The target was an HPt domain-containing protein from Pichia kudriavzevii.

Target sequence: MSVTQETLENSKLINWTIFQEILLMDEDEEGFAFSLIETFVEQAKDTFTKIEELLGDNNGDTEDNLRQLSQLGHYLKGSAAALGLQMVQNECERIQNYGKKESVAYEDDPLVANANTPQDWLRCCSSAFQQAKIYFEESRQLLSGYFRAPL

Starting binder sequence: MERAVIIILFSDERYEENRRRFEDLLEDLDRRNGGEINAFFAKFGDKGVVLVVVPAEKKEEILRELRQ

This is the structural model for those sequences.
Amino acid sequence: MSVTQETLENSKLINWTIFQEILLMDEDEEGFAFSLIETFVEQAKDTFTKIEELLGDNNGDTEDNLRQLSQLGHYLKGSAAALGLQMVQNECERIQNYGKKESVAYEDDPLVANANTPQDWLRCCSSAFQQAKIYFEESRQLLSGYFRAPL
Amino acid sequence: MERAVIIILFSDERYEENRRRFEDLLEDLDRRNGGEINAFFAKFGDKGVVLVVVPAEKKEEILRELRQ
């Protein structure tokens, strides 16, 4: 079954208000939206590798690792937001805040409510990161279908 | 909260210089706007691209600052 504009408009993965502005650039710049999404996919995969290394650094400086996770979360949040990938954006915001040992507004996650130690916050980052990867893959598949080309 | 996107194309010839200028401006703008500014940098053809997402009510103000 094909992914159409209506599919994107109705998907929770896409902020259509933002994404449609990017698609409109294709009228003047052929392949613009697809190319920018390709760039994001490449950058996100590189960043995921860095996040995985930090989460797996069992003998490292936990406080410094949390700080770096926050910086990487902030970076991905901004990139995802700019392309209208709102579920990825939301999970990256969680990573950003958990790396600062803070919750996000409106959450009721018991893992976060009970977070006390730096290790607790690392677990929160790990949980948000797994969810971010799931939304990233779902978004990548959705948009690959829409453009009828592999992302 | 409503969001808007600003799309700016710039010369790839001075990509790193232009990117650094935008990064400095955006860091300052984000700080002055409560952390509500998001950006994504890319290249497209012979152009640099920056996408900036802002609160919709601040779009014109922020665009003016980015174009200077």

All structures and effects described here were computed, and none was confirmed by experiment.

The first candidate carried L9F and N38H. In the binder's first strand, Leu9 had only grazed target Met25, Glu29 and Phe32, while Asn38, in the second, lay against target Gly78 and Ala81. Predicted affinity rose, and this became the parent sequence. His38 kept the same partners, whereas Phe9 packed against Met25 and Phe32. The larger ring probably filled a hydrophobic gap, although neither swap was tested alone.

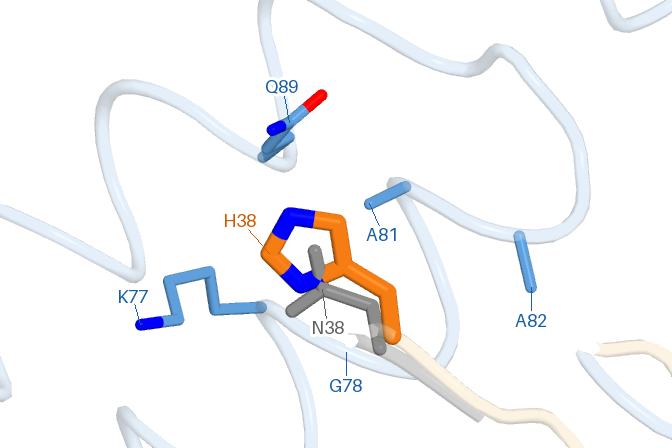
N38H is shown near target Gly78 and Ala81, with the old side chain gray, the new one orange and target residues blue. In every panel, a dashed line is a polar contact in that particular model; the text counts only contacts that most of the models share.

The next candidate combined V5L, F44Y and K47R. Binder Val5 had touched target Ile18 and Glu21, Phe44 had covered target Glu29, Gly31, Phe32 and Ser35, and Lys47 had no stable partner. Predicted affinity held level, so the parent sequence stayed. Leu5 reached target Ile22, Tyr44 hydrogen-bonded to the backbone of Glu29 and Glu30, and Arg47 formed a salt bridge with Glu29. Lost packing between binder Leu51 and target Phe32 and Leu83 may have offset these additions.

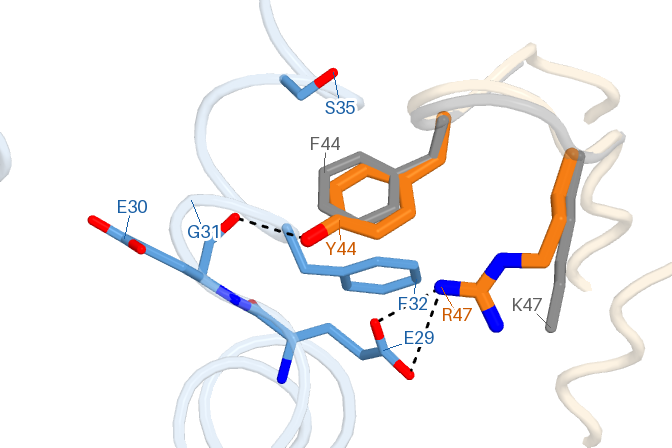
F44Y and K47R are shown with target Glu29, Glu30, Phe32 and Ser35.

A4T and A39P altered binder Ala4, which made no lasting contact, and Ala39, which brushed target Gly78, Ser79 and Ala82. The predicted effect was negative, and both were dropped. Thr4 hydrogen-bonded to target Glu21, but binder Val5 lost target Ile18, and Leu51 lost Phe32 and Leu83. Proline, which lacks an amide hydrogen, may have disturbed the second strand in this background.

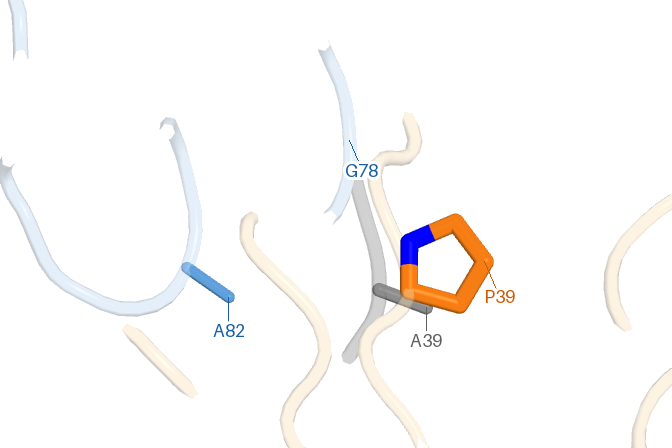
A39P is shown beside target Gly78 and Ala82.

A39P was then paired with K47R, replacing the lightly engaged Ala39 and the unpartnered Lys47 of the binder. Predicted affinity fell, and the pair was discarded. Despite the salt bridge from Arg47 to target Glu29, binder His38 lost target Ala81, and Leu51 again lost Phe32 and Leu83. The shared proline was the likeliest cause of both declines.

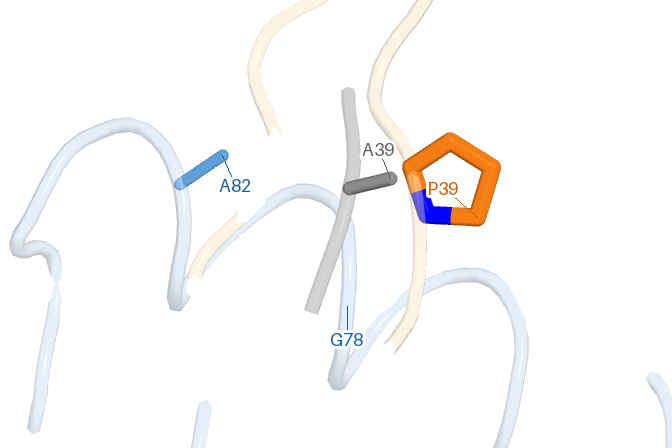
A39P is shown with target Gly78 and Ala82.

A42V and V53I enlarged binder Ala42, which sat against target Leu36 and Thr39, and third-strand Val53, which touched target Ile18 and Ala82. The predicted effect was strongly negative, and neither was kept. Val42 retained its partners, Ile53 traded Ile18 for Ala81, and binder Leu51 lost target Phe32 and Leu83. Added branched bulk may have kept the sheet from seating against the target helices.

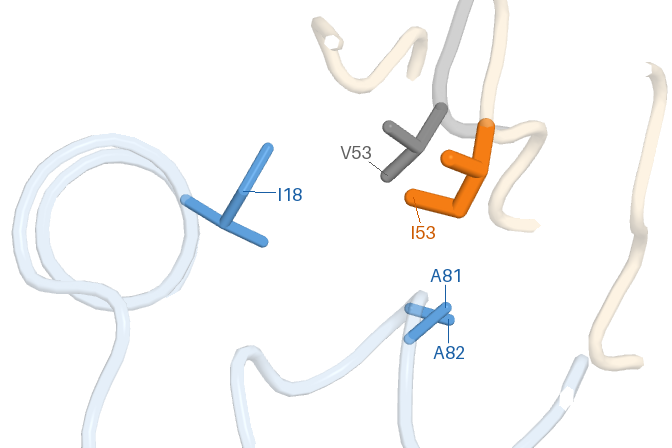
V53I is shown among target Ile18, Ala81 and Ala82.

Another candidate brought together I7F, A42K and F44I. Binder Ile7 had rested on target Met25 and Phe32, Ala42 on Leu36 and Thr39, and Phe44 on the loop around Glu29 and the adjoining helix. Predicted affinity fell sharply, and the candidate was set aside. No reliable binding arrangement emerged, so contacts could not explain the loss, though a long, charged lysine plausibly fitted poorly where alanine had been.

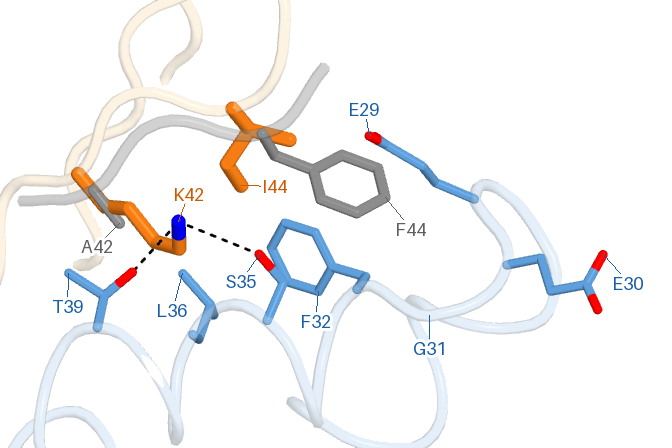
F44I and A42K are shown with target Glu29, Phe32, Ser35, Leu36 and Thr39.

A4T, K47R and V53L followed, at binder Ala4 and Lys47, both without stable partners, and Val53, which met target Ile18 and Ala82. The predicted effect was positive, and all three entered the parent sequence. Thr4 and the backbone of binder Val5 hydrogen-bonded to target Glu21, while Arg47 paired with Glu29. Leu53 added Ala81 without giving up Ile18, although Val5 lost its packing. Leucine's reach may have suited this pocket, but the gain could not be assigned to one swap.

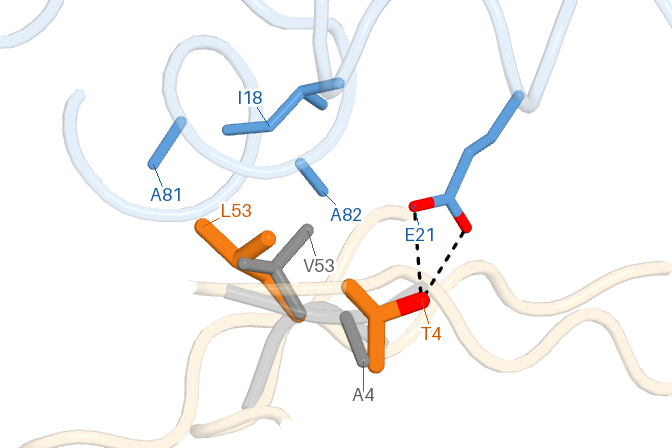
V53L and A4T are shown with target Ile18, Glu21, Ala81 and Ala82.

This parent sequence next received R3M, N18S and F44Y. Binder Arg3 had skimmed target Thr17 and Glu21, Asn18 in the first helix had no steady contact, and Phe44 occupied its site by target Phe32. Predicted affinity barely moved, and none was adopted. Met3 and Ser18 remained peripheral, while Tyr44 exchanged packing on target Gly31 for a hydrogen bond to the Glu30 backbone, apparently an even trade.

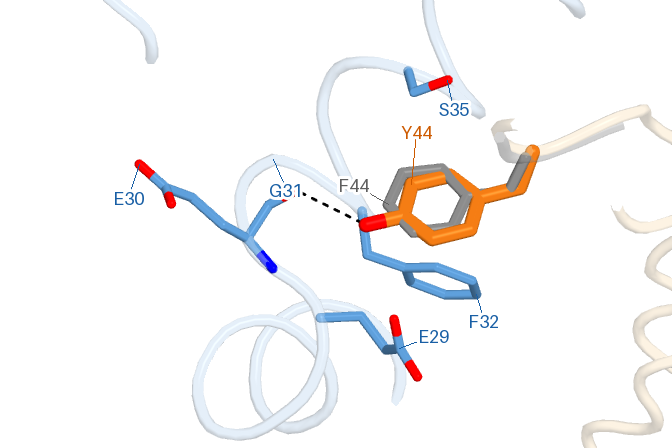
F44Y is shown beside target Glu29, Glu30, Gly31 and Phe32.

I7W, H38Q and L53I changed three packing residues of the binder: Ile7 on target Met25 and Phe32, His38 on Gly78 and Ala81, and Leu53 on Ile18, Ala81 and Ala82. A steep fall in predicted affinity ruled the candidate out. Trp7 exchanged Phe32 for Glu21, Gln38 lost Ala81, and Ile53 lost Ile18. Isoleucine at position 53 had now missed Ile18 twice, suggesting an unsuitable shape, though other swaps accompanied it each time.

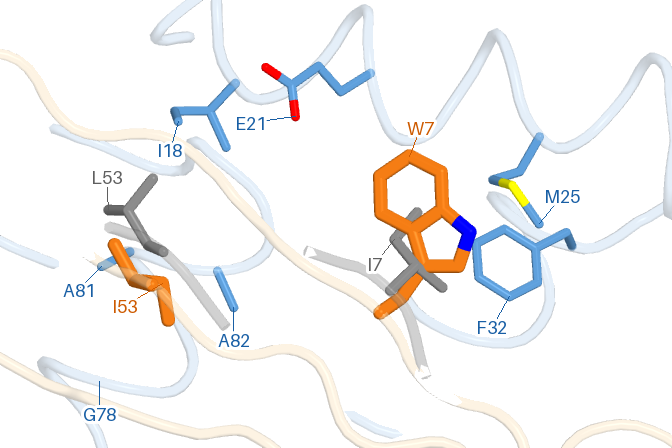
I7W and L53I are shown with target Ile18, Glu21, Met25, Phe32 and Ala82.

R19L, A39D and F40H came next. Binder Arg19 had grazed target Tyr75, and Ala39 had brushed Ser79 and its neighbours, while binder Phe40 nestled among target Leu36, Thr39, Phe40, Ser79 and Leu83. The predicted effect was severely negative, and the swaps were abandoned. The binder adopted a different pose, with His40 on target Ala81 and neither Leu19 nor Asp39 steadily engaged. Polar groups in and beside a largely hydrophobic pocket probably disfavored the original fit.

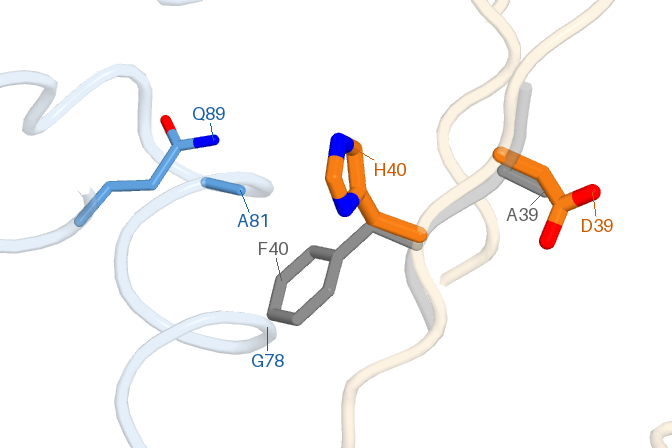
F40H and A39D are shown near target Gly78, Ala81 and Gln89, with the old binder laid onto the new pose.

V5L and A39P replaced binder Val5, whose backbone bonded to target Glu21, and Ala39, still loosely beside target Ser79. The predicted effect was neutral, leaving the parent sequence in place. Leu5 kept that bond and packed against target Ile18, Glu21, Ile22 and Ala82, but binder Ile7 lost target Phe32. The earlier decline with proline did not recur, so any cost seemed to depend on the surrounding sequence.

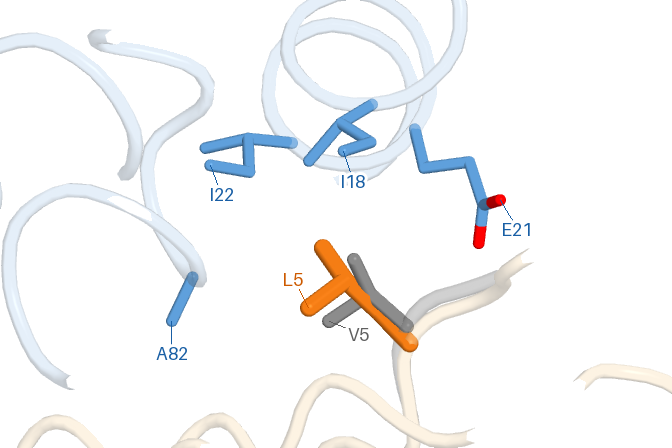
V5L is shown among target Ile18, Glu21, Ile22 and Ala82.

R3M and F44Y returned without N18S, at binder Arg3, marginally touching target Thr17 and Glu21, and Phe44, lying along the Glu29 loop. Predicted affinity was essentially unchanged, and neither was retained. Met3 only grazed Glu21, and Tyr44 again bonded to the backbone of target Glu30. Such an exposed hydrogen bond may offer little advantage over one to water.

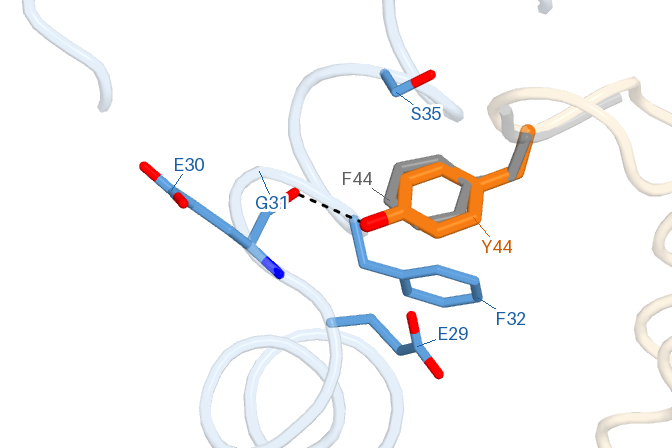
F44Y is shown with target Glu29, Glu30, Phe32 and Ser35.

A further candidate combined V5L, A39P and R67L. Binder Val5 had bonded to target Glu21, Ala39 had lightly met Gly78, Ser79 and Ala82, and Arg67, in the second helix, had no steady partner. No appreciable change in predicted affinity followed, and the parent sequence stood. Leu67 stayed unengaged, and the wider packing of Leu5 again coincided with binder Ile7 leaving target Phe32, perhaps cancelling any benefit.

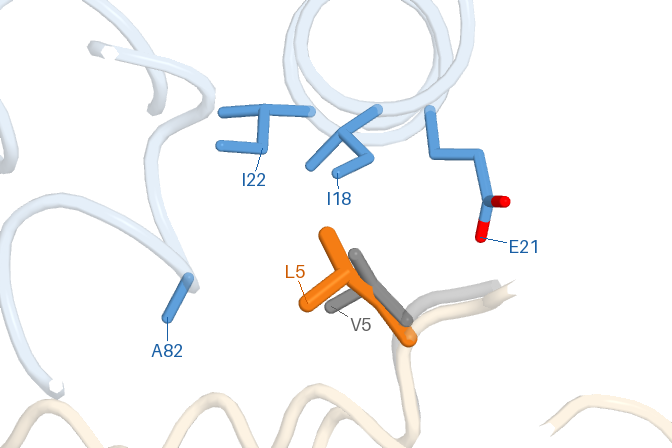
V5L is shown with target Ile18, Glu21, Ile22 and Ala82.

F40M and L51K altered the centre of the sheet, where binder Phe40 filled its pocket and Leu51 touched target Ile22, Leu36 and Leu83. Predicted affinity fell heavily, and both were rejected. Met40 preserved the ring's partners, but Lys51 lost Leu36 and Leu83 while bonding to the backbone of target Ala82. The hydrogen bonds from binder Thr4 and Val5 to target Glu21 also vanished. Burying a charge was the likelier problem, though methionine could have contributed.

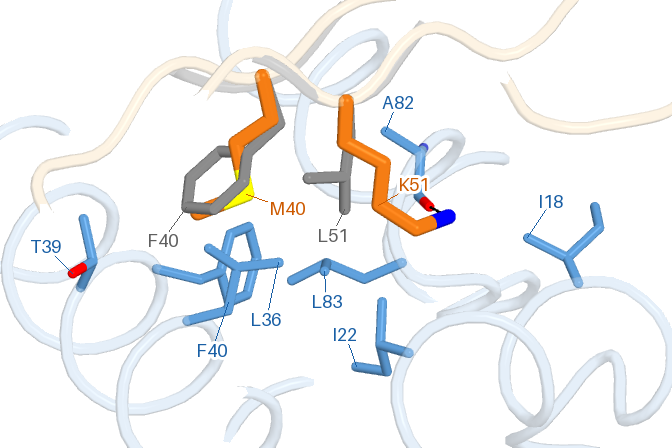
F40M and L51K are shown with target Ile22, Leu36, Phe40, Ala82 and Leu83.

F44Y was also tried with L51V, changing binder Phe44 by the target's Glu29 loop and Leu51 against Ile22, Leu36 and Leu83. The predicted effect was negligible, and the parent sequence was kept. Tyr44 made its usual bond, while Val51 packed only against target Ala82. That this smaller residue was tolerated suggested that hydrophobic character mattered more at position 51 than leucine's particular contacts.

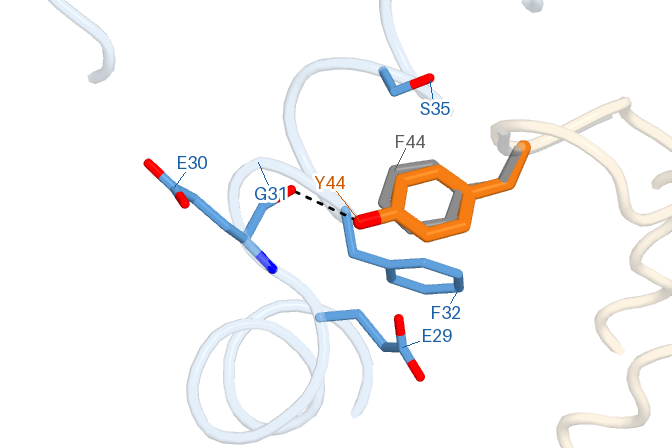
F44Y is shown near target Glu29, Glu30, Gly31 and Phe32.

V5L and F44Y were combined at binder Val5, bonded to target Glu21, and Phe44, packed against Glu29, Gly31, Phe32 and Ser35. Predicted affinity stayed about the same, so neither was carried forward. Leu5 broadened its packing and Tyr44 bonded to the target's Glu30 backbone, but binder Ile7 lost target Phe32 and Leu53 lost Ala82. Contacts seemed to have been redistributed without net benefit.

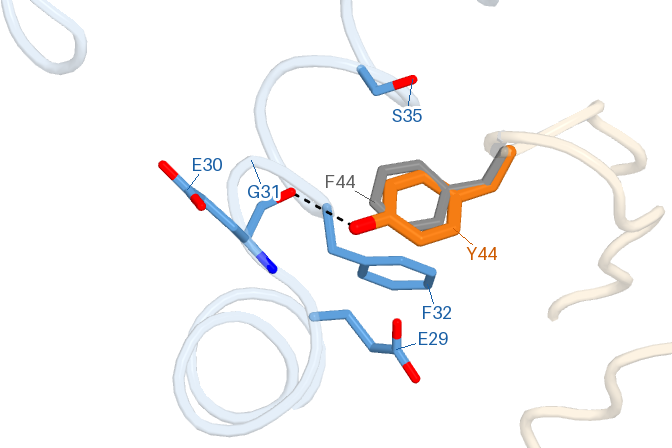
F44Y is shown with target Glu29, Glu30, Phe32 and Ser35.

The best design was therefore the parent sequence carrying A4T, L9F, N38H, K47R and V53L, with a confidently modelled interface and higher predicted affinity than the start.

Final binder sequence: MERTVIIIFFSDERYEENRRRFEDLLEDLDRRNGGEIHAFFAKFGDRGVVLVLVPAEKKEEILRELRQ

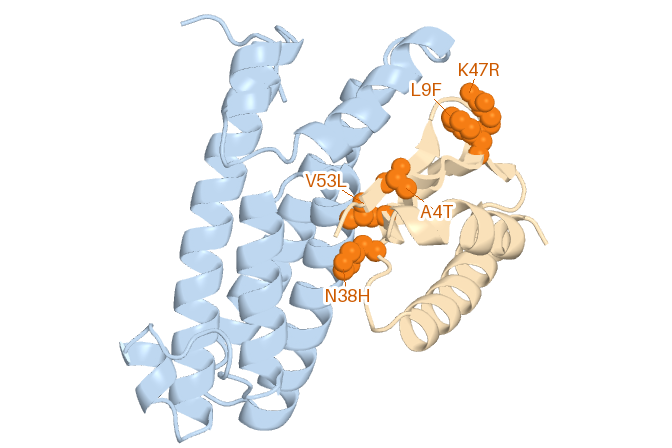
The whole final complex is shown with the target pale blue, the binder pale orange and side chains differing from the start as orange spheres.

The predictions favored a hydrophobic sheet face laid across the target's helices. At its centre, binder Phe40 filled the pocket around target Leu36 and Leu83, beside a small Ala42 and a nonpolar residue at 51, either leucine or valine. Binder Ile7 and Phe9 covered target Met25 and Phe32, Val49 also met Phe32, and position 44 accepted phenylalanine or tyrosine. Binder Leu53 spanned target Ile18, Ala81 and Ala82, with His38 against Gly78 and Ala81. At the rim, the favored design placed Thr4 and the Val5 backbone on target Glu21, and Arg47 on Glu29.

The predictions disfavored candidates with charged or polar residues at binder positions 39, 40, 42 and 51, aromatics at 7, valine at 42 or isoleucine at 44 or 53, although each was seen only alongside other swaps. Proline at 39 appeared at best neutral.